A protein surface that sets aromatic and aliphatic side chains among charged ones poses a mixed problem: a binder has to cover the nonpolar groups without leaving nearby charges buried and unpaired. The largely helical site considered here belongs to a response regulator receiver protein from Acidocella, and the binder is a nanobody (VHH). All structures and outcomes below come from prediction, not from measurement.

The target sequence, possibly a single domain of the protein, is: MAESRPLVLVHSDEEPVGQALRFALALEGVEVGLCASGSALLARRDLSLAVCLVLRHAPPQLDGCALAALVRQAGVAARVLLLAPSLSPQMQAQARAAGVWLVLETPVQGDVLVETIVACVPGRRDYVESLKEQTG

The starting nanobody is: EVQLVESGGGLVQAGGSLRLFCAASGFTVSPYFFAWLRQAPGKRREWVALITPENITFYADSVKDRFTISRDNAKNTVSLQMNSLKPEDTAIYFCARDDGDNRVLWGQGTQVTVSS

Predicted structure:
Amino acid sequence: MAESRPLVLVHSDEEPVGQALRFALALEGVEVGLCASGSALLARRDLSLAVCLVLRHAPPQLDGCALAALVRQAGVAARVLLLAPSLSPQMQAQARAAGVWLVLETPVQGDVLVETIVACVPGRRDYVESLKEQTG
Amino acid sequence: EVQLVESGGGLVQAGGSLRLFCAASGFTVSPYFFAWLRQAPGKRREWVALITPENITFYADSVKDRFTISRDNAKNTVSLQMNSLKPEDTAIYFCARDDGDNRVLWGQGTQVTVSS
Repeated sequence: MAESRPLVLVHSDEEPVGQALRFALALEGVEVGLCASGSALLARRDLSLAVCLVLRHAPPQLDGCALAALVRQAGVAARVLLLAPSLSPQMQAQARAAGVWLVLETPVQGDVLVETIVACVPGRRDYVESLKEQTG
Repeated sequence: EVQLVESGGGLVQAGGSLRLFCAASGFTVSPYFFAWLRQAPGKRREWVALITPENITFYADSVKDRFTISRDNAKNTVSLQMNSLKPEDTAIYFCARDDGDNRVLWGQGTQVTVSS
């Protein structure tokens, strides 16, 4: 009955913040891989093992919806969480079309981000269901 | 031997203050990430505060503006200043260190009890 730790991959462009997130998730029993770029994330040999991908969307320099679409083309089943600076109806429609599971507006409070990511782990999804009901 | 030992816990009245200490032995605190976590009876262990080697700090919403995590390289400790304490802050508080490989070094914990 050996348990592998669930894997989350995070597209992070700031070392201290990304490492803080990794540590916070390690405290929850979640393994985190930090990726400095979309291409680094797509190149990971363990990409298909991830349960959650945390992607950044900051156009025009960083197209998180395009990255999500590439992940789906690769057949990866992970839930995609997109972090975006604003939530226009057009951006949300693009995210949904690209297979994004949830979009969070930045800046995201650290405990909310950690709890949302943990909810992607099998057996811990009840938090997200509760959050959707509260906002429904 | 590498270990963390928490101290400073105790009984305090609501509205009071308490300072917890995490003493490191077998290594220096300066290059590491540290966190304080807490576990109340019947509840899951939750993180409370986190500090990076660059002294960037993060806090859970429930303690933000009341708790302060800090590092003292000269004393080789990490501390948690807890102000405006509430009965719901009652818990065992744990110090944790990250080693960068998704492995965590835990202390044994120190009890904080806040009476109303």

Numbering is sequential along each chain and follows no antibody scheme. In the starting model, the binder's Phe33 and Ala35 (CDR1), Leu50 (CDR2), and Asp98 and Val104 (CDR3) surround target Phe23. Framework residues Leu37 and Trp106 rest against target Leu27, and framework Arg44 pairs with target Glu28. Each variant is compared with the parent, meaning the best design so far. Edited residues always belong to the binder, and the partners they touch belong to the target.

The first variant combines Phe33Pro and Phe34Ile in CDR1. Phe33 lies against target Gln19, Ala20 and Phe23, while Phe34 only grazes Phe23. The pair is predicted to be deleterious, and no reliable binding mode emerges. Proline removes a broad aromatic face and constrains the backbone, although the neighboring edit may also contribute.

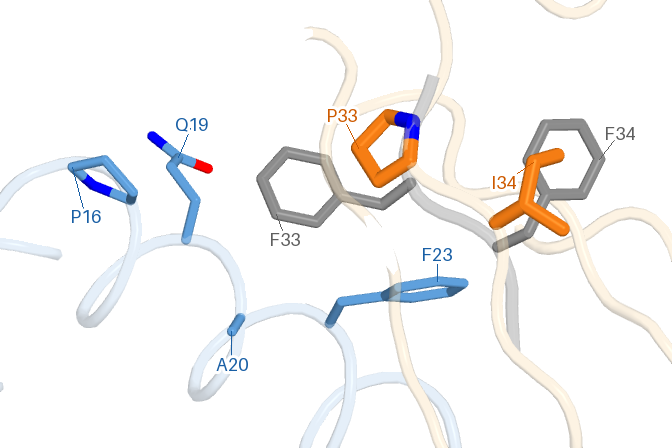
Phe33Pro and Phe34Ile beside target Gln19, Ala20 and Phe23, with old side chains gray, new ones orange and target residues blue. Only one of the repeated predictions is pictured each time, with dashes for its possible hydrogen bonds; the description keeps to bonds found in a majority of the models.

Leu50His and Glu54Lys in CDR2 are next joined with Asp98Glu and Gly100Asp in CDR3. Leu50 covers target Ala20, Phe23 and Ala24, and Asp98 touches Phe23 and forms a salt bridge with Arg22. Glu54 and Gly100 brush Pro16 and Arg22, respectively. The set is predicted to be strongly harmful, leaving the complex poorly defined. A polar histidine on a nonpolar patch is one plausible cause.

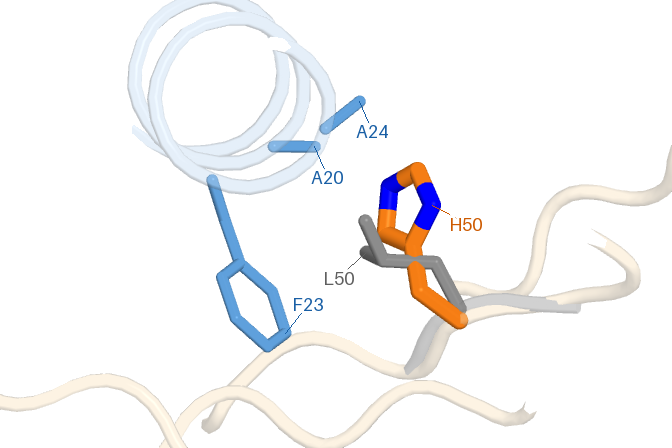
Leu50His near target Ala20, Phe23 and Ala24, with the variant overlaid on the parent's pose.

Phe33Pro, Leu50Met and Asp98Glu together alter three side chains that border target Phe23. This variant is predicted to be deleterious and cannot be docked with confidence. The edits at 50 and 98 preserve chemical character, so the lost ring at 33 is the more natural suspect.

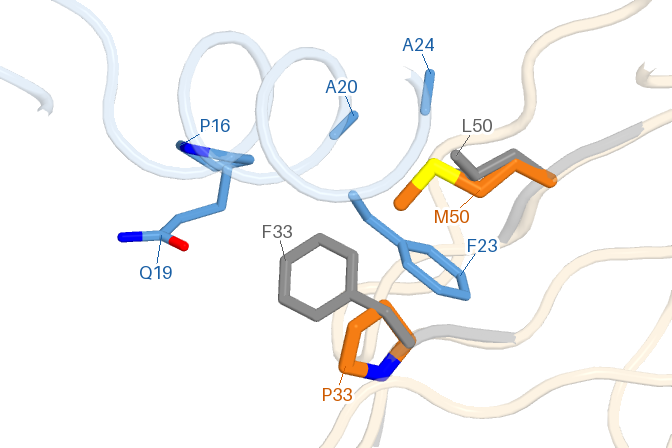
Leu50Met and Phe33Pro near target Ala20, Phe23 and Ala24, overlaid on the parent's pose.

Another variant pairs Phe34Ile, at a marginal contact with target Phe23, and Asp98Glu, at the salt bridge to Arg22. The combination is predicted to be severely deleterious, again without a dependable pose. Position 34 usually points into a nanobody's core, so isoleucine may disturb the support beneath CDR1.

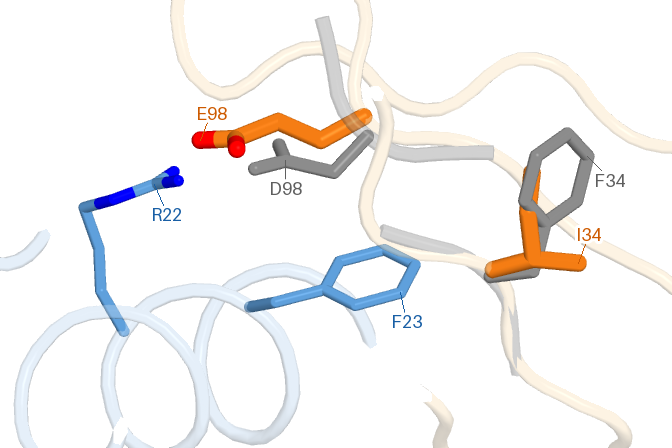
Asp98Glu and Phe34Ile near target Arg22 and Phe23, overlaid on the parent's pose.

Leu50Ile, Asp98Leu and Asn102Gln change the nonpolar contact in CDR2, the partner of target Arg22, and an asparagine that touches Glu31 and hydrogen-bonds through its backbone to Arg5. They are predicted to be very harmful, and the binder's placement becomes uncertain. Leucine cannot pair with arginine, which may account for part of the loss.

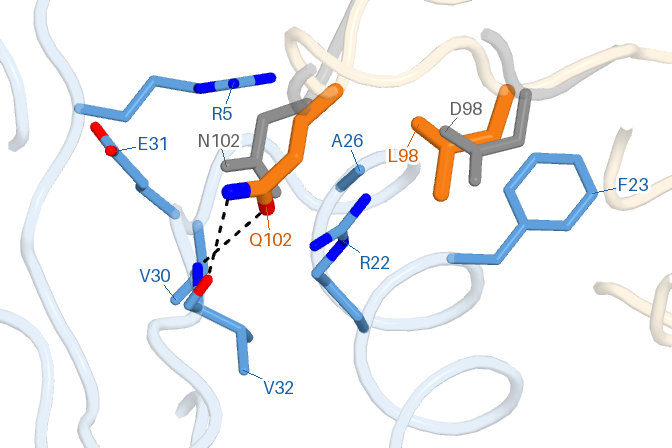
Asn102Gln and Asp98Leu among target Arg5, Arg22, Phe23 and Glu31.

Val29Ser, at a CDR1 position with no stable target contact, is then combined with Asp98Glu beside target Arg22 and Phe23. The result is predicted to be beneficial, and this variant becomes the parent. Glu98 keeps both interactions and Ser29 stays off the target. Binder Phe33 loses Ala20, and Asn102 gives up its bond to Arg5 while bonding to Arg22. These contacts do not explain the gain, but they show that glutamate is acceptable at 98, suggesting that its companion edits contributed to the earlier losses.

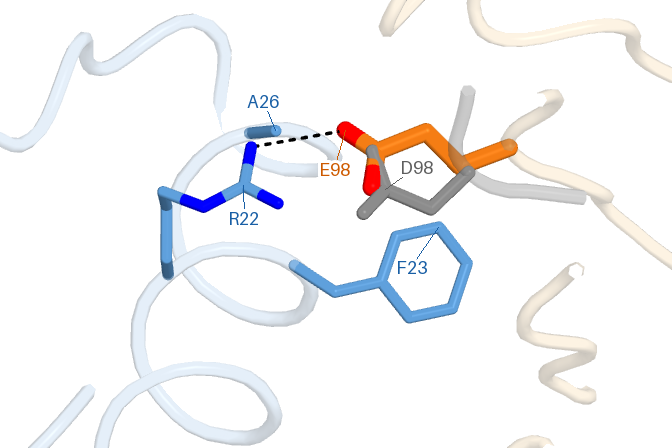
Asp98Glu beside target Arg22, Phe23 and Ala26.

On this parent, Phe33His replaces the ring lying on target Gln19 and Phe23, and Ala96Leu enlarges a CDR3 residue that skims Phe23 and Leu27. The two are predicted to be strongly deleterious, with no well-defined complex. Histidine is more polar than phenylalanine, and leucine may not fit the space at 96.

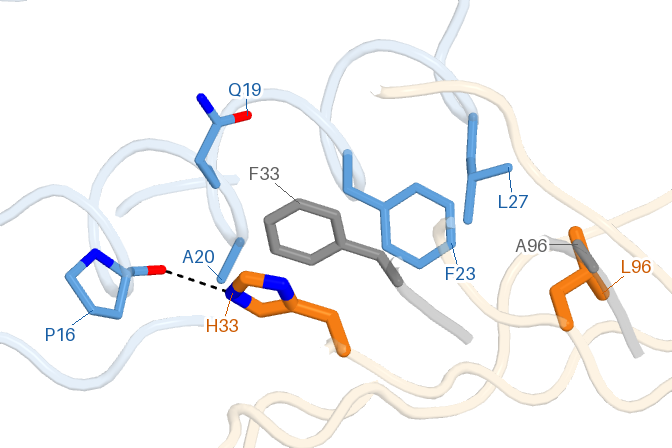
Phe33His and Ala96Leu near target Gln19, Phe23 and Leu27.

Arg97Gly, Glu98Trp and Asn102Tyr remodel CDR3, where Arg97 lightly touches target Phe23 and the other two residues make polar contacts with Arg22. A strongly harmful effect is predicted, and the model settles on no trustworthy pose. Bulky rings probably suit the arginine's surroundings poorly, and glycine may loosen the loop.

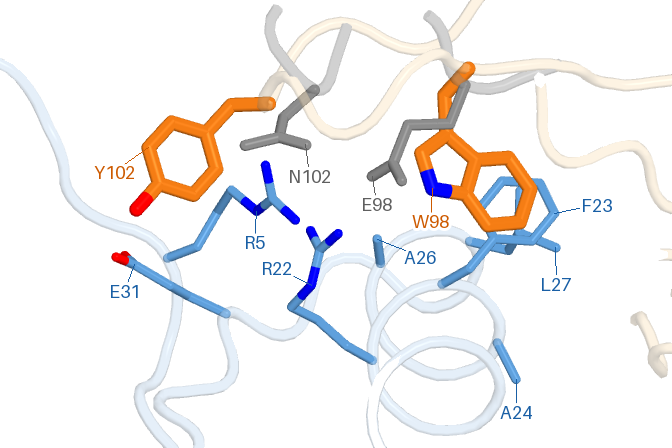
Glu98Trp and Asn102Tyr near target Arg5, Arg22 and Phe23, overlaid on the parent's pose.

Phe33Trp, Phe34Leu, Glu98Leu and Val104Ile affect the CDR1 contacts with target Gln19 and Phe23, the salt bridge to Arg22, and a valine resting on Leu27. This set is predicted to be highly deleterious and yields no credible docking. The new side chains are all hydrophobic, so hydrophobicity alone seems insufficient when shape and charge also change.

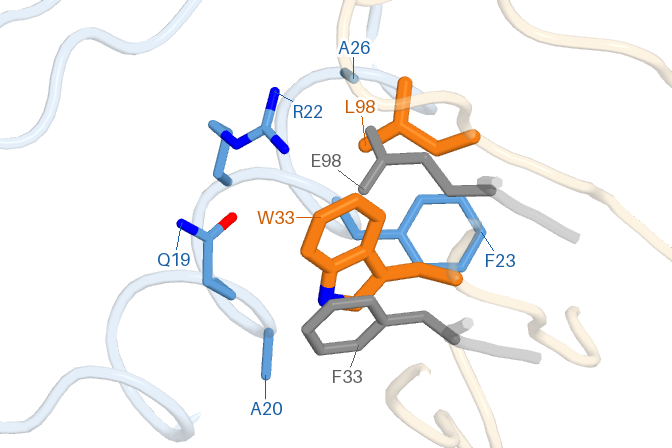
Phe33Trp and Glu98Leu near target Gln19, Arg22 and Phe23.

Leu50Ser, Glu98Ser and Asn102Thr put small hydroxyl-bearing residues in place of the leucine over target Ala20, Phe23 and Ala24 and the two partners of Arg22. The variant is predicted to be very harmful, and its binding mode is unresolved. It likely sacrifices nonpolar coverage and charge pairing at once.

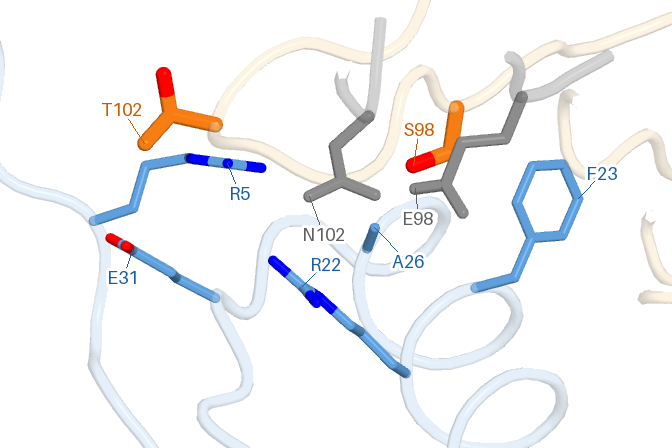
Glu98Ser and Asn102Thr near target Arg5, Arg22 and Phe23.

Phe33Met and Phe58Leu exchange two rings for nonaromatic side chains, one against target Gln19 and Phe23 and the other, in CDR2, against Ala20. The exchange is predicted to be harmful. Met33 keeps both partners and binder Glu54 gains Pro16, but Leu58 has no lasting contact. Either the reduced coverage of Ala20 or the missing ring beside Phe23 could be responsible.

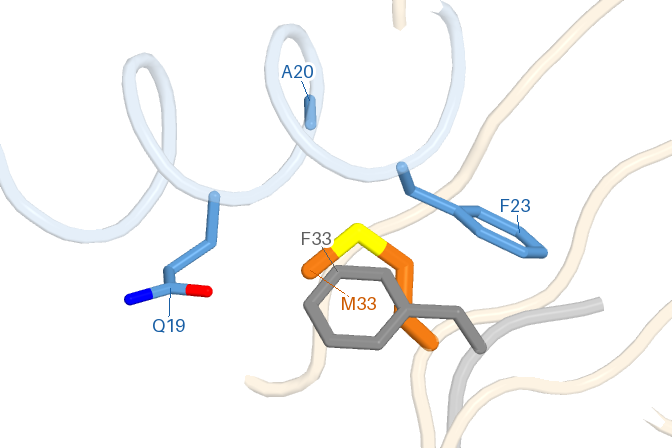
Phe33Met beside target Gln19, Ala20 and Phe23.

Leu50Phe puts a ring on target Ala20, Phe23 and Ala24, while Glu98Asp shortens the acid paired with Arg22. Together they are predicted to be deleterious. The binder shifts, Phe50 misses Ala24, and Asp98 makes no salt bridge. Binder Trp47 and Phe58 also lose contacts, although Phe33, Ala35 and Asn102 gain some. The rigid ring may be too bulky for this patch.

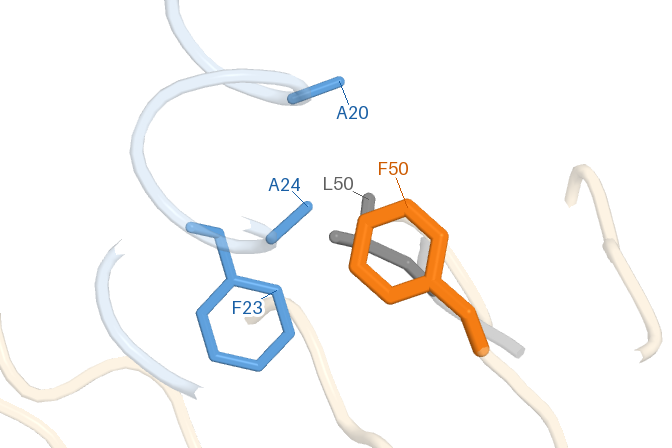
Leu50Phe beside target Ala20, Phe23 and Ala24.

Tyr32Ala and Gly100Gln, both at positions without persistent target contacts, accompany Leu50Ile over the same nonpolar patch. This combination is predicted to be helpful, and all three edits pass into the new parent. Ile50 retains target Phe23 and Ala24 but releases Ala20, and the other two residues stay clear of the target. With no added contact to explain it, the benefit may lie in loop conformation.

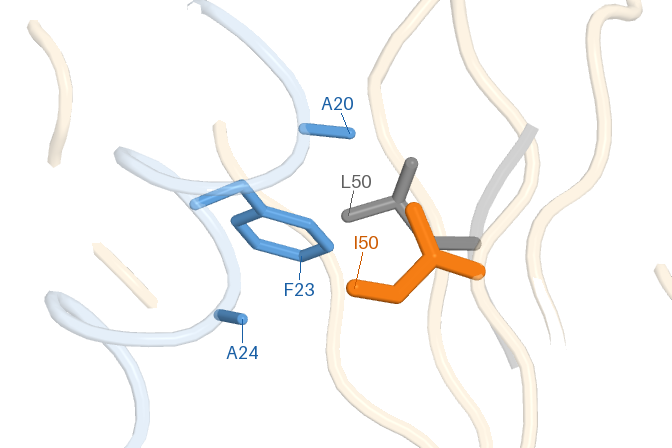
Leu50Ile beside target Ala20, Phe23 and Ala24.

Phe34Lys, Ala35Val, Ile50Pro and Asn102Thr follow. Ala35 and Ile50 lie against target Phe23, with Ile50 also on Ala24, while Phe34 and Asn102 make only glancing contact with Phe23 and Arg22, respectively. The edits are predicted to be severely harmful, and no convincing complex forms in the model. A charge at a probable core position and a proline in a strand could each destabilize the binding face.

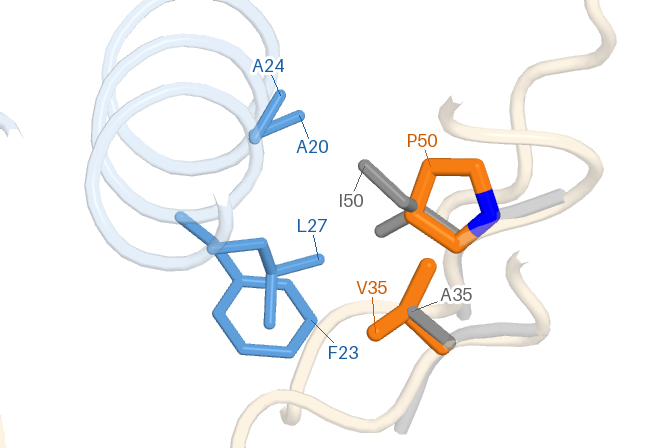
Ile50Pro and Ala35Val near target Phe23, Ala24 and Leu27, overlaid on the parent's pose.

Ile50Met changes the residue on target Phe23 and Ala24, alongside Glu54Asp, Asp99Glu and Asp101Pro at positions that make no regular contact. The group is predicted to be beneficial and is carried forward as the parent. The pose shifts, with Met50 keeping both partners and Pro101 now lying against Arg22. Binder Asn102 also packs against Arg22 and recovers its backbone bond to Arg5, and Phe33 regains Ala20. In exchange, binder Trp47 leaves Gly110 and Asp111, Ile56 leaves Pro16, and Glu98 no longer forms its salt bridge. Proline may help organize CDR3, though no edit is isolated.

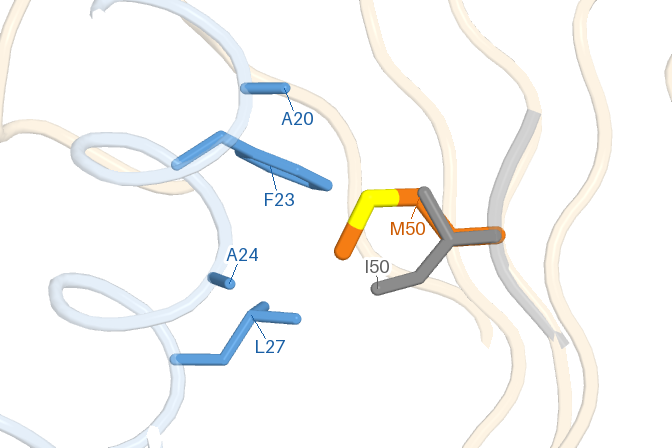
Ile50Met near target Phe23, Ala24 and Leu27, with the parent overlaid on the variant's pose.

Ala96Ser and Pro101Ala alter the light contact with target Phe23 and Leu27 and the proline against Arg22. These modest edits are predicted to be strongly deleterious. Both positions keep their partners, and binder Met50 and Phe58 even gain Ala20, so contacts do not account for the loss. A hydroxyl in nonpolar surroundings or a more flexible loop might.

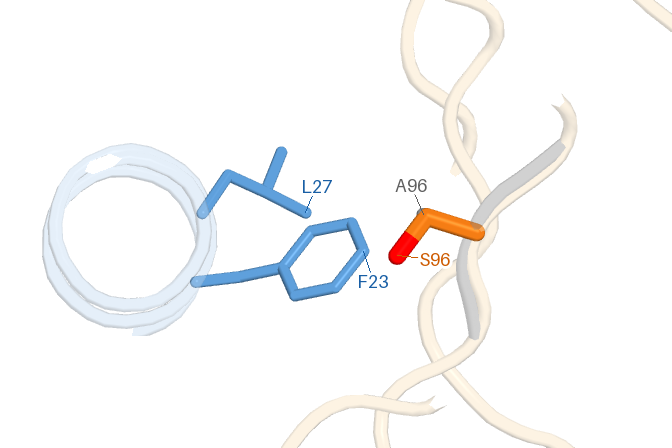
Ala96Ser near target Phe23 and Leu27, with the parent overlaid on the variant's pose.

Phe33Gly removes the ring spanning target Gln19, Ala20 and Phe23, and Phe34Leu, Ala96Gly and Arg97Phe change residues at the fringe of Phe23. The variant is predicted to be very harmful. In a shifted pose, all four positions merely brush Phe23. New CDR2 contacts with Pro16 and Ala20 apparently cannot replace the lost central packing.

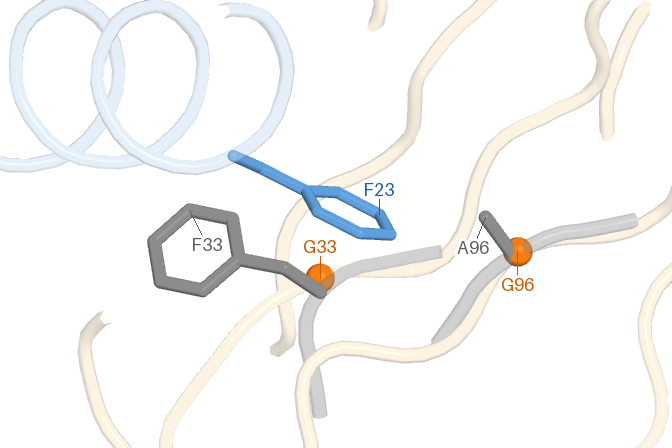
Phe33Gly and Ala96Gly near target Phe23, with the parent overlaid on the variant's pose.

Phe33Asn makes that same CDR1 contact polar, while Met50Leu and Glu98Asp restore starting residues at two positions touching target Phe23. The combination is predicted to be highly deleterious. The binder moves, Leu50 reaches Ala20 and Asp98 pairs with Arg22, but Asn33 holds only Phe23. Binder Pro101 and Asn102 lose Arg22, and the backbone bond to Arg5 disappears. A restored salt bridge evidently does not compensate for the other changes.

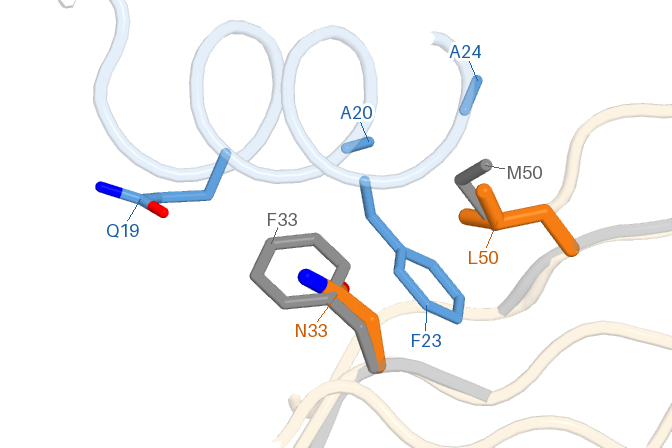
Phe33Asn and Met50Leu near target Gln19, Ala20, Phe23 and Ala24, with the parent overlaid on the variant's pose.

The best design overall is therefore the parent that acquired Met50 and Pro101. Relative to the start, it carries Val29Ser, Tyr32Ala, Leu50Met, Glu54Asp, Asp98Glu, Asp99Glu, Gly100Gln and Asp101Pro. These edits are collectively predicted to be strongly beneficial, although confidence in the modelled interface is only moderate.

Its sequence is: EVQLVESGGGLVQAGGSLRLFCAASGFTSSPAFFAWLRQAPGKRREWVAMITPDNITFYADSVKDRFTISRDNAKNTVSLQMNSLKPEDTAIYFCAREEQPNRVLWGQGTQVTVSS

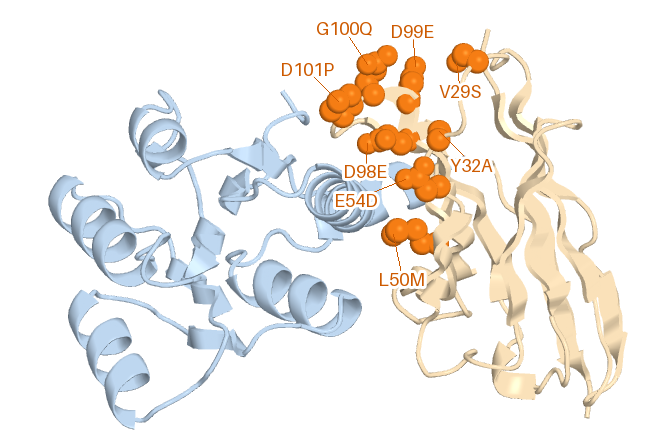
The whole final complex, with the target pale blue, the binder pale orange and side chains that differ from the start as orange spheres.

The predictions favor a binder that encloses target Phe23 and Leu27 with well-fitted nonpolar side chains. On the binder, that means phenylalanine at 33, methionine or another medium-sized aliphatic residue at 50, alanine at 35 and 96, and retention of Val104, Leu37 and Trp106. Phe34 is also favored, probably as structural support. At the polar edge, the preferred CDR3 has Glu98, even without a persistent salt bridge, and Pro101 against target Arg22. Its Asn102 touches Arg22 and Glu31 and hydrogen-bonds to Arg5 and the backbone of Val32.

The predictions disfavor variants that replace binder Phe33 or Phe34, remove the acid at 98, or put a polar residue, a ring or proline at 50, although each of these changes is seen only in combination with others. The final model also leaves binder Arg44 near target Arg125 and binder Arg45 near target Lys132, like-charge pairings that no variant tests and that should not be read as features to copy.